Interviewer: The target is an autophagy-related protein from Pentapetalae: MSTSSFKQEHDFEKRHAEAARIREKYPDRIPVIVEKAERSDIPNIDKKKYLVPADLTVGQFVYVIRKRIKLSAEKAIFIFVDNVLPPTGSLMSAIYDERKDEDGFLYVTYSGENTFG

The starting minibinder is: DADSDFEFGVAQIFSKALRKAVRRALQLVEEQAPNYREEFRRLVRELSLSDLDIFRELLEVFLANMPLSPEQRRMIRTFIAIIDEERRRRRRQ

A model of the two together, with the target as the first chain:
């Protein structure tokens, strides 16, 4: 069923309109929703909605998430899009173009485990 | 308004120069470019000490989170060594 609290809290029409408006205003950025995998013990993130530069790599975005959850250096973090680990060297814009939701947001889940579920 | 709820600070962590350098460094690793040491030294010279600190941390993140061949791992560890050498050199000057 739905695994995103953002989708549960906001109807499709509002999410779609918001993503479309933000893409028009900031065409060199992508709108990303970041959520914790439900069963992971990793710390919660303080913000869900991100405007990510199109030229940022997935690995750089992993670094951003690590800093926001204040994850200690020895702990691993993995991010997932559509339950798949995106290539760390890929551009976030390439992931967006291929995997964005029908509402116009890219949904990213993070976990302390390298398997989704 | 949608703008007020978005986190914009992602770009502020990474200077434009650093983002360009990171992309180029990852290209060098992907291509397994034979001149990668010289290419990377050129990137490092253009970056501030604060950018170099962040770059070093990013390279450690890549080592921990990228599927890398042994050769690619050696390249990234060489990049870290080049950063460490340059940081020491600048702090002595």
């Amino acid at each position: 069923m739905s695994t995103s609290s953002f989708k549960q809290e906001h109807d499709f029409e509002k999410r779609h309109a918001e993503a479309a408006r933000i893409r028009e205003k900031y065409p060199d950025r992508i709108p990303v929703i970041v959520e914790k995998a439900e069963r992971s013990d990793i710390p919660n993130i303080d913000k869900k909605k991100y405007l990510v530069p199109a030229d940022l790599t997935v690995g750089q975005f992993v670094y951003v998430i690590r800093k926001r959850i204040k994850l200690s250096a020895e702990k691993a973090i993995f991010i997932f899009v559509d339950n798949v680990l995106p290539p760390t060297g890929s551009l976030m814009s390439a992931i967006y173009d291929e995997r964005k939701d029908e509402d116009g947001f890219l949904y990213v889940t993070y976990s302390g485990e390298n398997t989704f579920g | 308004d949608a703008d007020s709820d978005f986190e914009f600070g992602v770009a502020q962590i990474f200077s434009k120069a650093l983002r360009k350098a990171v992309r180029r460094a990852l290209q060098l690793v992907e291509e397994q470019a034979p001149n990668y040491r010289e290419e990377f030294r050129r990137l490092v010279r253009e970056l501030s000490l604060s950018d170099l600190d962040i770059f070093r941390e990013l390279l450690e993140v890549f080592l921990a989170n990228m599927p890398l061949s042994p050769e690619q791992r050696r390249m990234i560890r060489t990049f870290i060594a080049i950063i460490d050498e340059e940081r020491r050199r600048r702090r002595r000057q």

Designer: All structures and binding outcomes here are computed predictions, not measurements.

Interviewer: Do the binder replacements E7D and A64K leave binding unchanged?

Designer: No, predicted binding goes up, and this variant becomes the incumbent. The shorter loop residue D7 keeps its backbone hydrogen bonds to target K49 and L51 and its salt bridge to R68. In helix 4, K64 brushes the target around E74, where alanine had no steady contact. Either replacement could be responsible.

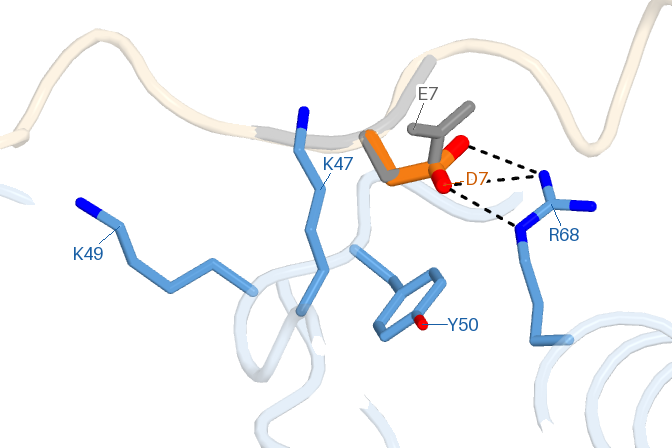
E7D beside target K47, K49, Y50 and R68, with the old side chain gray, the new orange and target residues blue. Each close-up shows one of several predicted models, with close polar atoms joined by dashes; the text goes by what most predictions agree on, which may be fewer bonds.

Interviewer: Would a D7I, F62T variant bind better or worse than the incumbent?

Designer: Worse, by prediction. Isoleucine keeps the backbone bonds but cannot pair with the charge of target R68. In helix 4, threonine gives up most of the phenylalanine's packing against target G59 and T88, a plausible cost.

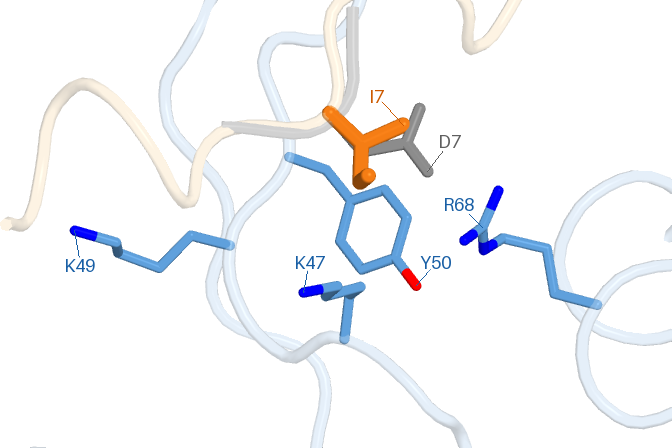
D7I beside target K47, K49, Y50 and R68.

Interviewer: Is the binder worse after F14M and R23K?

Designer: Yes, it is predicted to bind worse. Loop residue F14 lies against target L56, Q60, Y63 and V64; methionine misses V64, perhaps filling this largely hydrophobic patch less well. In helix 2, K23 loses the arginine's salt bridge to target D55.

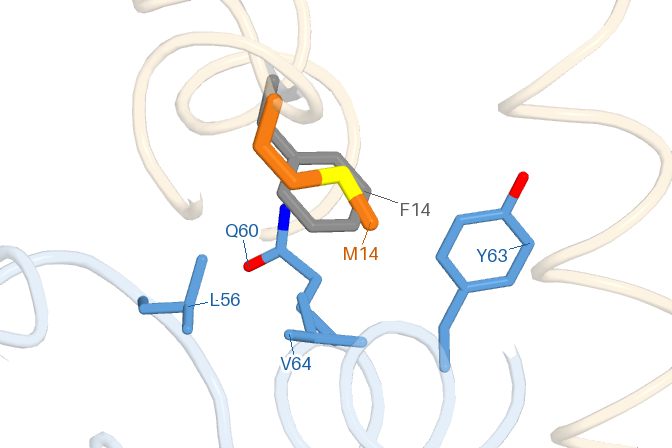
F14M beside target L56, Q60, Y63 and V64.

Interviewer: What should D1A with R19K do to complex formation?

Designer: It is predicted to be unaffected, so the incumbent stays. Position 1 only grazes the target either way. In helix 2, K19 loses contact with target P53 and L56 but preserves the salt bridge to D55, which may suffice.

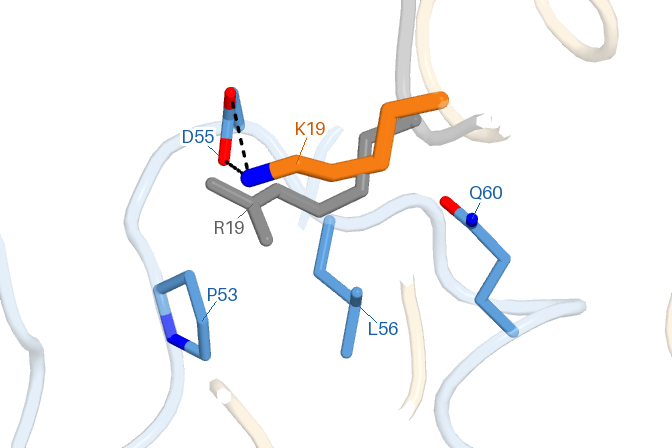
R19K beside target P53, D55, L56 and Q60.

Interviewer: Is D1Y with D7K an upgrade or a downgrade?

Designer: A sideways move in predicted binding. Y1 finds no lasting contact. K7 puts positive charge near target R68 and loses the backbone bond to L51, retaining that to K49. The salt bridge therefore looks dispensable.

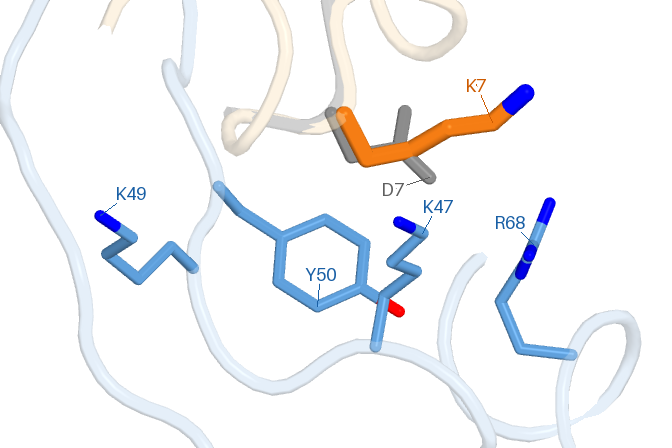
D7K beside target K47, K49, Y50 and R68.

Interviewer: Do E57V and V61Y, both in helix 4, leave binding unchanged?

Designer: No, computed binding goes down. Valine still touches target Y63 but cannot make the glutamate's hydrogen bond to it or the salt bridge to K67. Y61 reaches beyond target V62 to Y63 and R66, apparently without compensating.

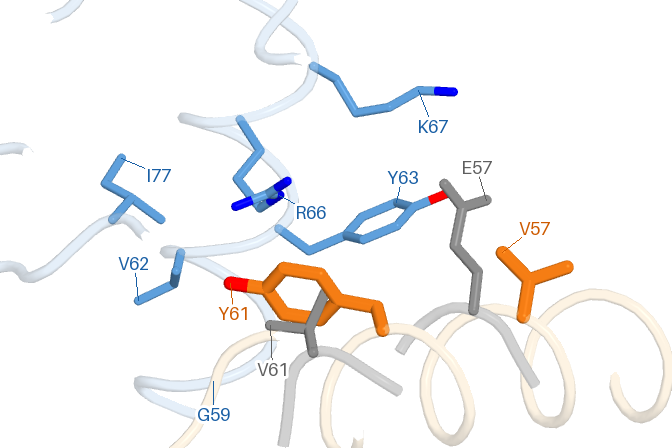
E57V and V61Y near target V62, Y63, R66 and K67.

Interviewer: Would D7L with N65F bind better or worse?

Designer: The prediction is worse. L7 keeps its backbone bonds without the salt bridge. In helix 4, N65 hydrogen-bonds to target I77 and T88; phenylalanine trades those bonds for packing against R66, K75 and A76, possibly a poor exchange.

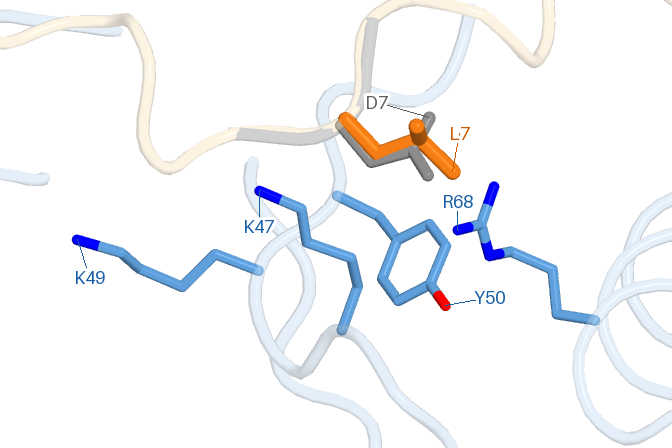
D7L beside target K47, K49, Y50 and R68.

Interviewer: Is the binder worse after S4Q and D7N?

Designer: No, modelled binding is about the same. Loop residue Q4 gains a backbone hydrogen bond to target K47. Neutral N7 loses the salt bridge but still pairs with the target strand at K49 and L51, again suggesting that its charge matters little.

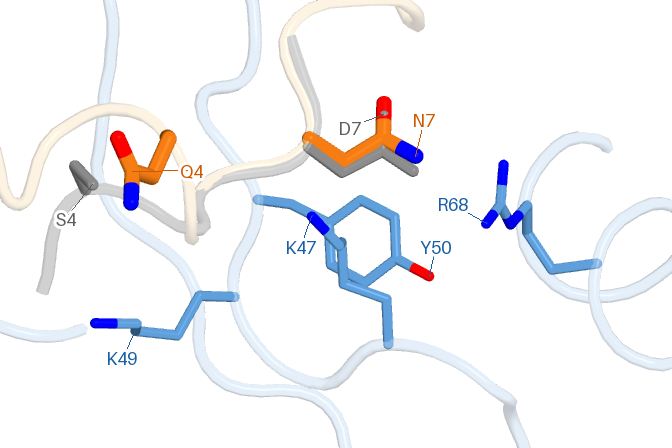
S4Q and D7N beside target K47, K49, Y50 and R68.

Interviewer: How should D3P with F62A affect complex formation?

Designer: It is predicted to be disfavoured. Loop residue P3 gains contact with target E18 and a backbone bond to K49, but A62 no longer reaches target G59 or T88. Losing the aromatic ring is the likelier cause.

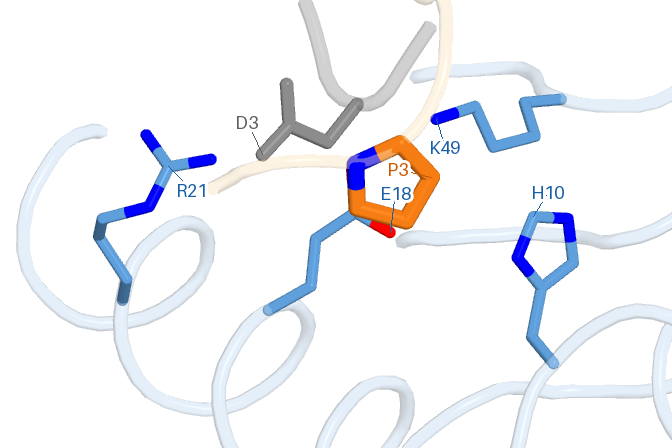
D3P beside target H10, E18, R21 and K49.

Interviewer: Is I13Y with V22Q an upgrade or a downgrade?

Designer: Neither, in the predictions. In helix 1, Y13 extends from target V64 to Y63 and K67 and hydrogen-bonds to R68. In helix 2, Q22 adds a hydrogen bond to target Q60. Such bonds may merely repay the cost of taking polar groups out of water.

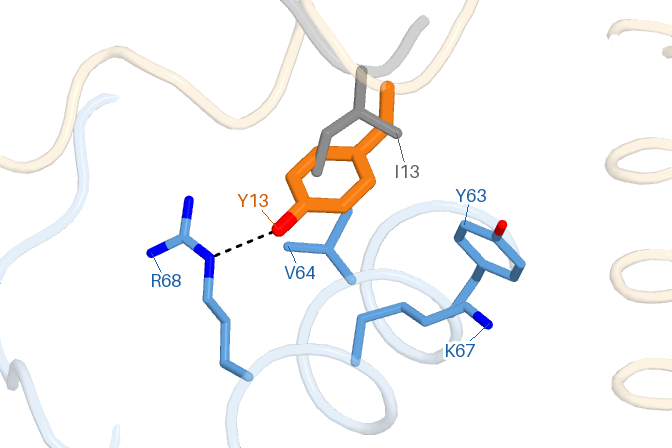
I13Y beside target Y63, V64, K67 and R68.

Interviewer: Do D3Q and R19K leave binding unchanged?

Designer: Yes, expected binding is essentially unchanged. Q3 stays at the fringe of the interface. K19 again sheds some packing while pairing with target D55, so either positive side chain seems to serve.

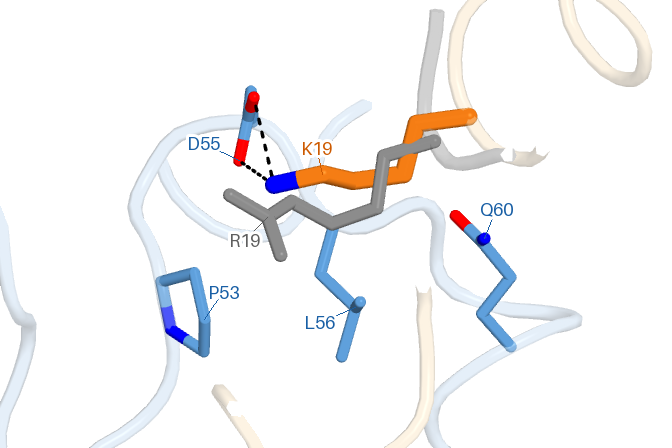
R19K beside target P53, D55, L56 and Q60.

Interviewer: Would I54F with E57Y bind better or worse?

Designer: Far worse, by prediction. Both helix 4 positions still lie against target Y63, but the glutamate's hydrogen bond to Y63 and salt bridge to K67 vanish, and helix 2 loses some contact with target D55 and T57. Aromatic bulk seems a poor substitute for those polar bonds, though I54F may share the blame.

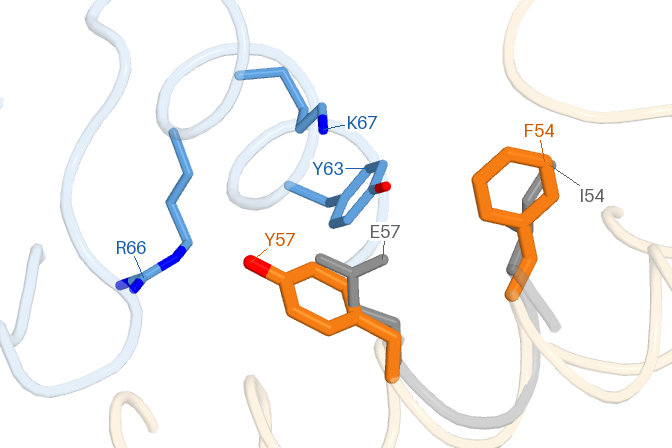
I54F and E57Y beside target Y63, R66 and K67.

Interviewer: Is the binder worse after D3P and N65D?

Designer: Yes, its computed binding is weaker. Neither new residue holds a steady contact. Aspartate lacks the amide donor that asparagine can offer the backbone of target I77, which may explain the drop despite their similar size.

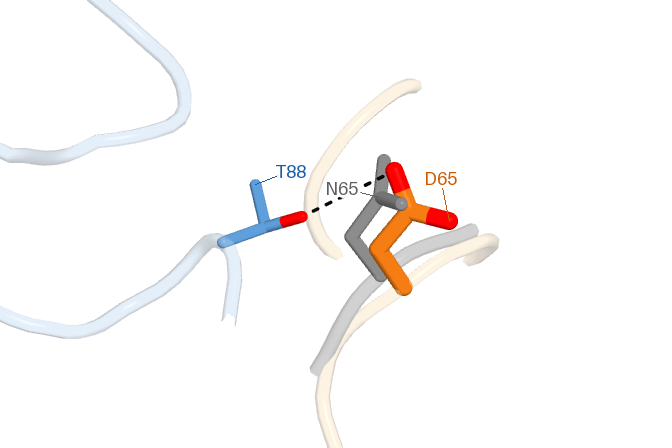
N65D near target T88, with the old binder laid onto the new pose.

Interviewer: What should I13L with L26D do to complex formation?

Designer: The prediction is that it suffers. L13 touches target V64 as isoleucine did. In helix 2, D26 largely loses the leucine's packing against target T57, suggesting that a short, charged side chain suits that spot poorly.

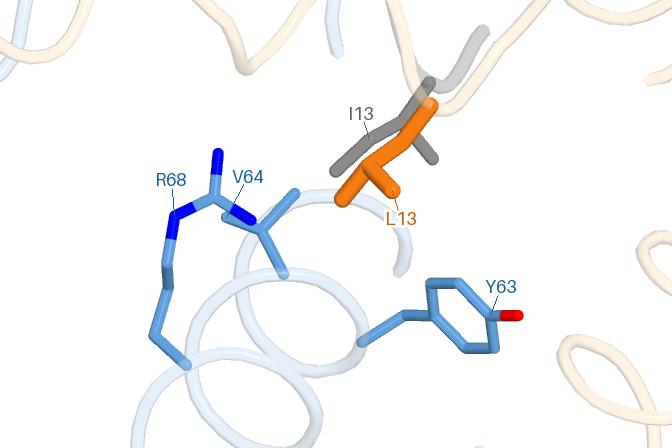
I13L beside target Y63, V64 and R68.

Interviewer: Is D1G with D3P an upgrade or a downgrade?

Designer: Neither; predicted binding holds level. Both positions only skim the target, before and after. Proline's tolerance here points toward F62A and N65D as the costly replacements in the earlier D3P variants.

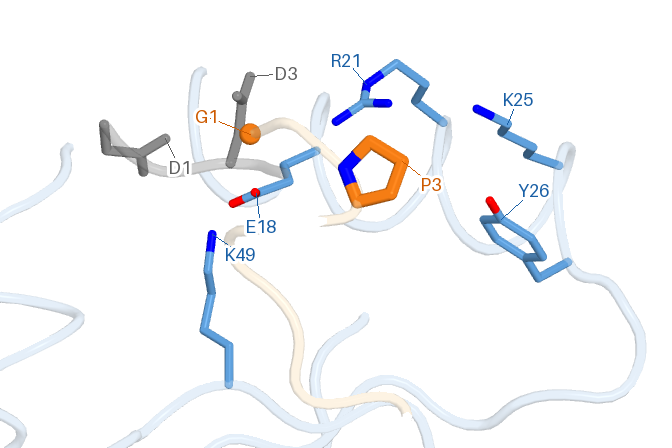
D1G and D3P near target E18, R21, K25, Y26 and K49, with the old binder laid onto the new pose.

Interviewer: Do F6S and A11M leave binding unchanged?

Designer: No, modelled binding falls. Loop residue F6 nestles among target E18, I22, P31, K49, Y50, L51 and F105, a pocket that small, polar serine cannot fill. In helix 1, M11 trades target P53 for Y50, V52, F61 and V64. The pose shifts and binder D7 loses its backbone pairing; either the emptied pocket or the added bulk could drive that.

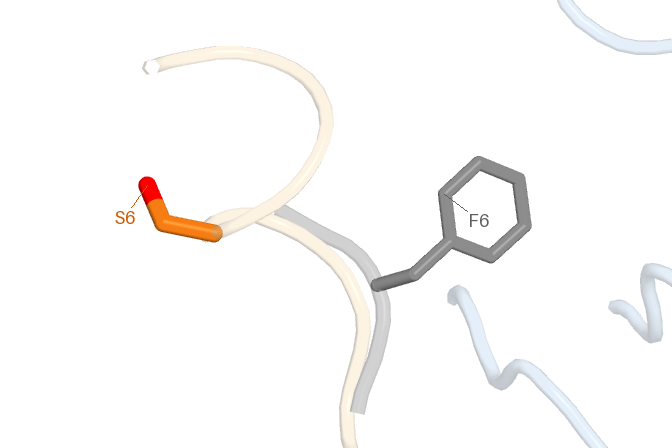
F6S, with the old binder laid onto the new pose and no target residue close enough to draw.

Interviewer: Would S4D with F62Y bind better or worse?

Designer: It is expected to bind worse. Position 4 remains marginal, while Y62 keeps the packing against target G59 and T88 and adds a hydrogen bond to T57. The contacts do not explain this result.

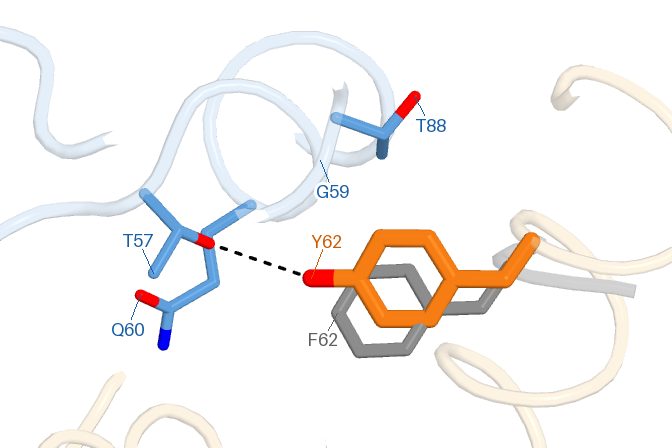
F62Y beside target T57, G59, Q60 and T88.

Interviewer: Is the binder worse after R23F and M66F?

Designer: No, it is predicted to bind better and becomes the incumbent. F23 gives up the salt bridge to target D55, keeps L91 and adds T57. In the loop after helix 4, F66 extends from target T88 to G59 and V62. Binder N65 also gains a hydrogen bond to target R66. The rings plausibly cover this surface more fully, though neither can be credited alone.

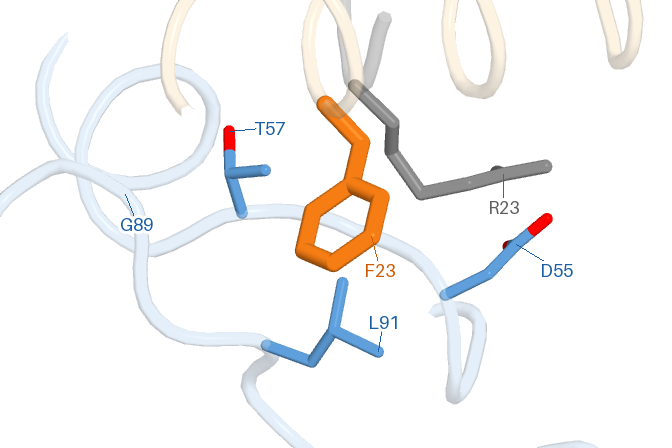
R23F beside target D55, T57, G89 and L91.

Interviewer: How should F14Q with N65Y affect complex formation?

Designer: It is predicted to be strongly disfavoured. Q14 hydrogen-bonds to target Q60 but abandons L56, Y63 and V64. Y65 swaps hydrogen bonds with target R66 and I77 for others to the backbone of A73, E74 and K75. The new polar contacts apparently cannot replace the hydrophobic packing and original bonds.

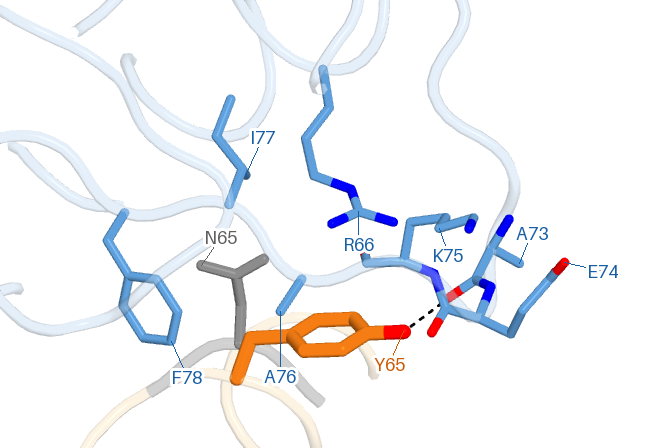
N65Y beside target R66, A73, E74, K75, A76, I77 and F78.

Interviewer: Which design is best overall?

Designer: The one carrying E7D, A64K, R23F and M66F, predicted to bind far better than the start, with a confidently modelled interface: DADSDFDFGVAQIFSKALRKAVFRALQLVEEQAPNYREEFRRLVRELSLSDLDIFRELLEVFLKNFPLSPEQRRMIRTFIAIIDEERRRRRRQ

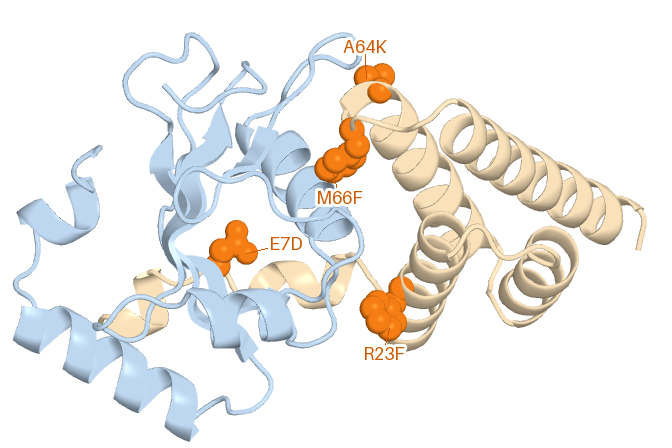
The final complex, with the target pale blue, the binder pale orange and side chains that differ from the start as orange spheres.

Interviewer: What does this target want from a binder?

Designer: Replacements came in pairs, so individual roles are inferred. The predictions favour phenylalanine at binder position 6, in the pocket around target I22, L51 and F105; at 14, against target L56, Y63 and V64; and at 62, over target G59 and T88. They also favour binder F23 and F66 together, and leucine at 26.

Among polar contacts, they favour binder E57 facing target Y63 and K67, and binder N65 bonding to the backbone of target I77. Position 19 accepts arginine or lysine opposite target D55. Position 7 seems to contribute more through backbone pairing than charge, and positions 1 and 3 tolerate variety.

The predictions argue against shrinking the hydrophobic anchors or making them polar, even by one hydroxyl at 62, and against exchanging the hydrogen bonds of binder E57 or N65 for bulk.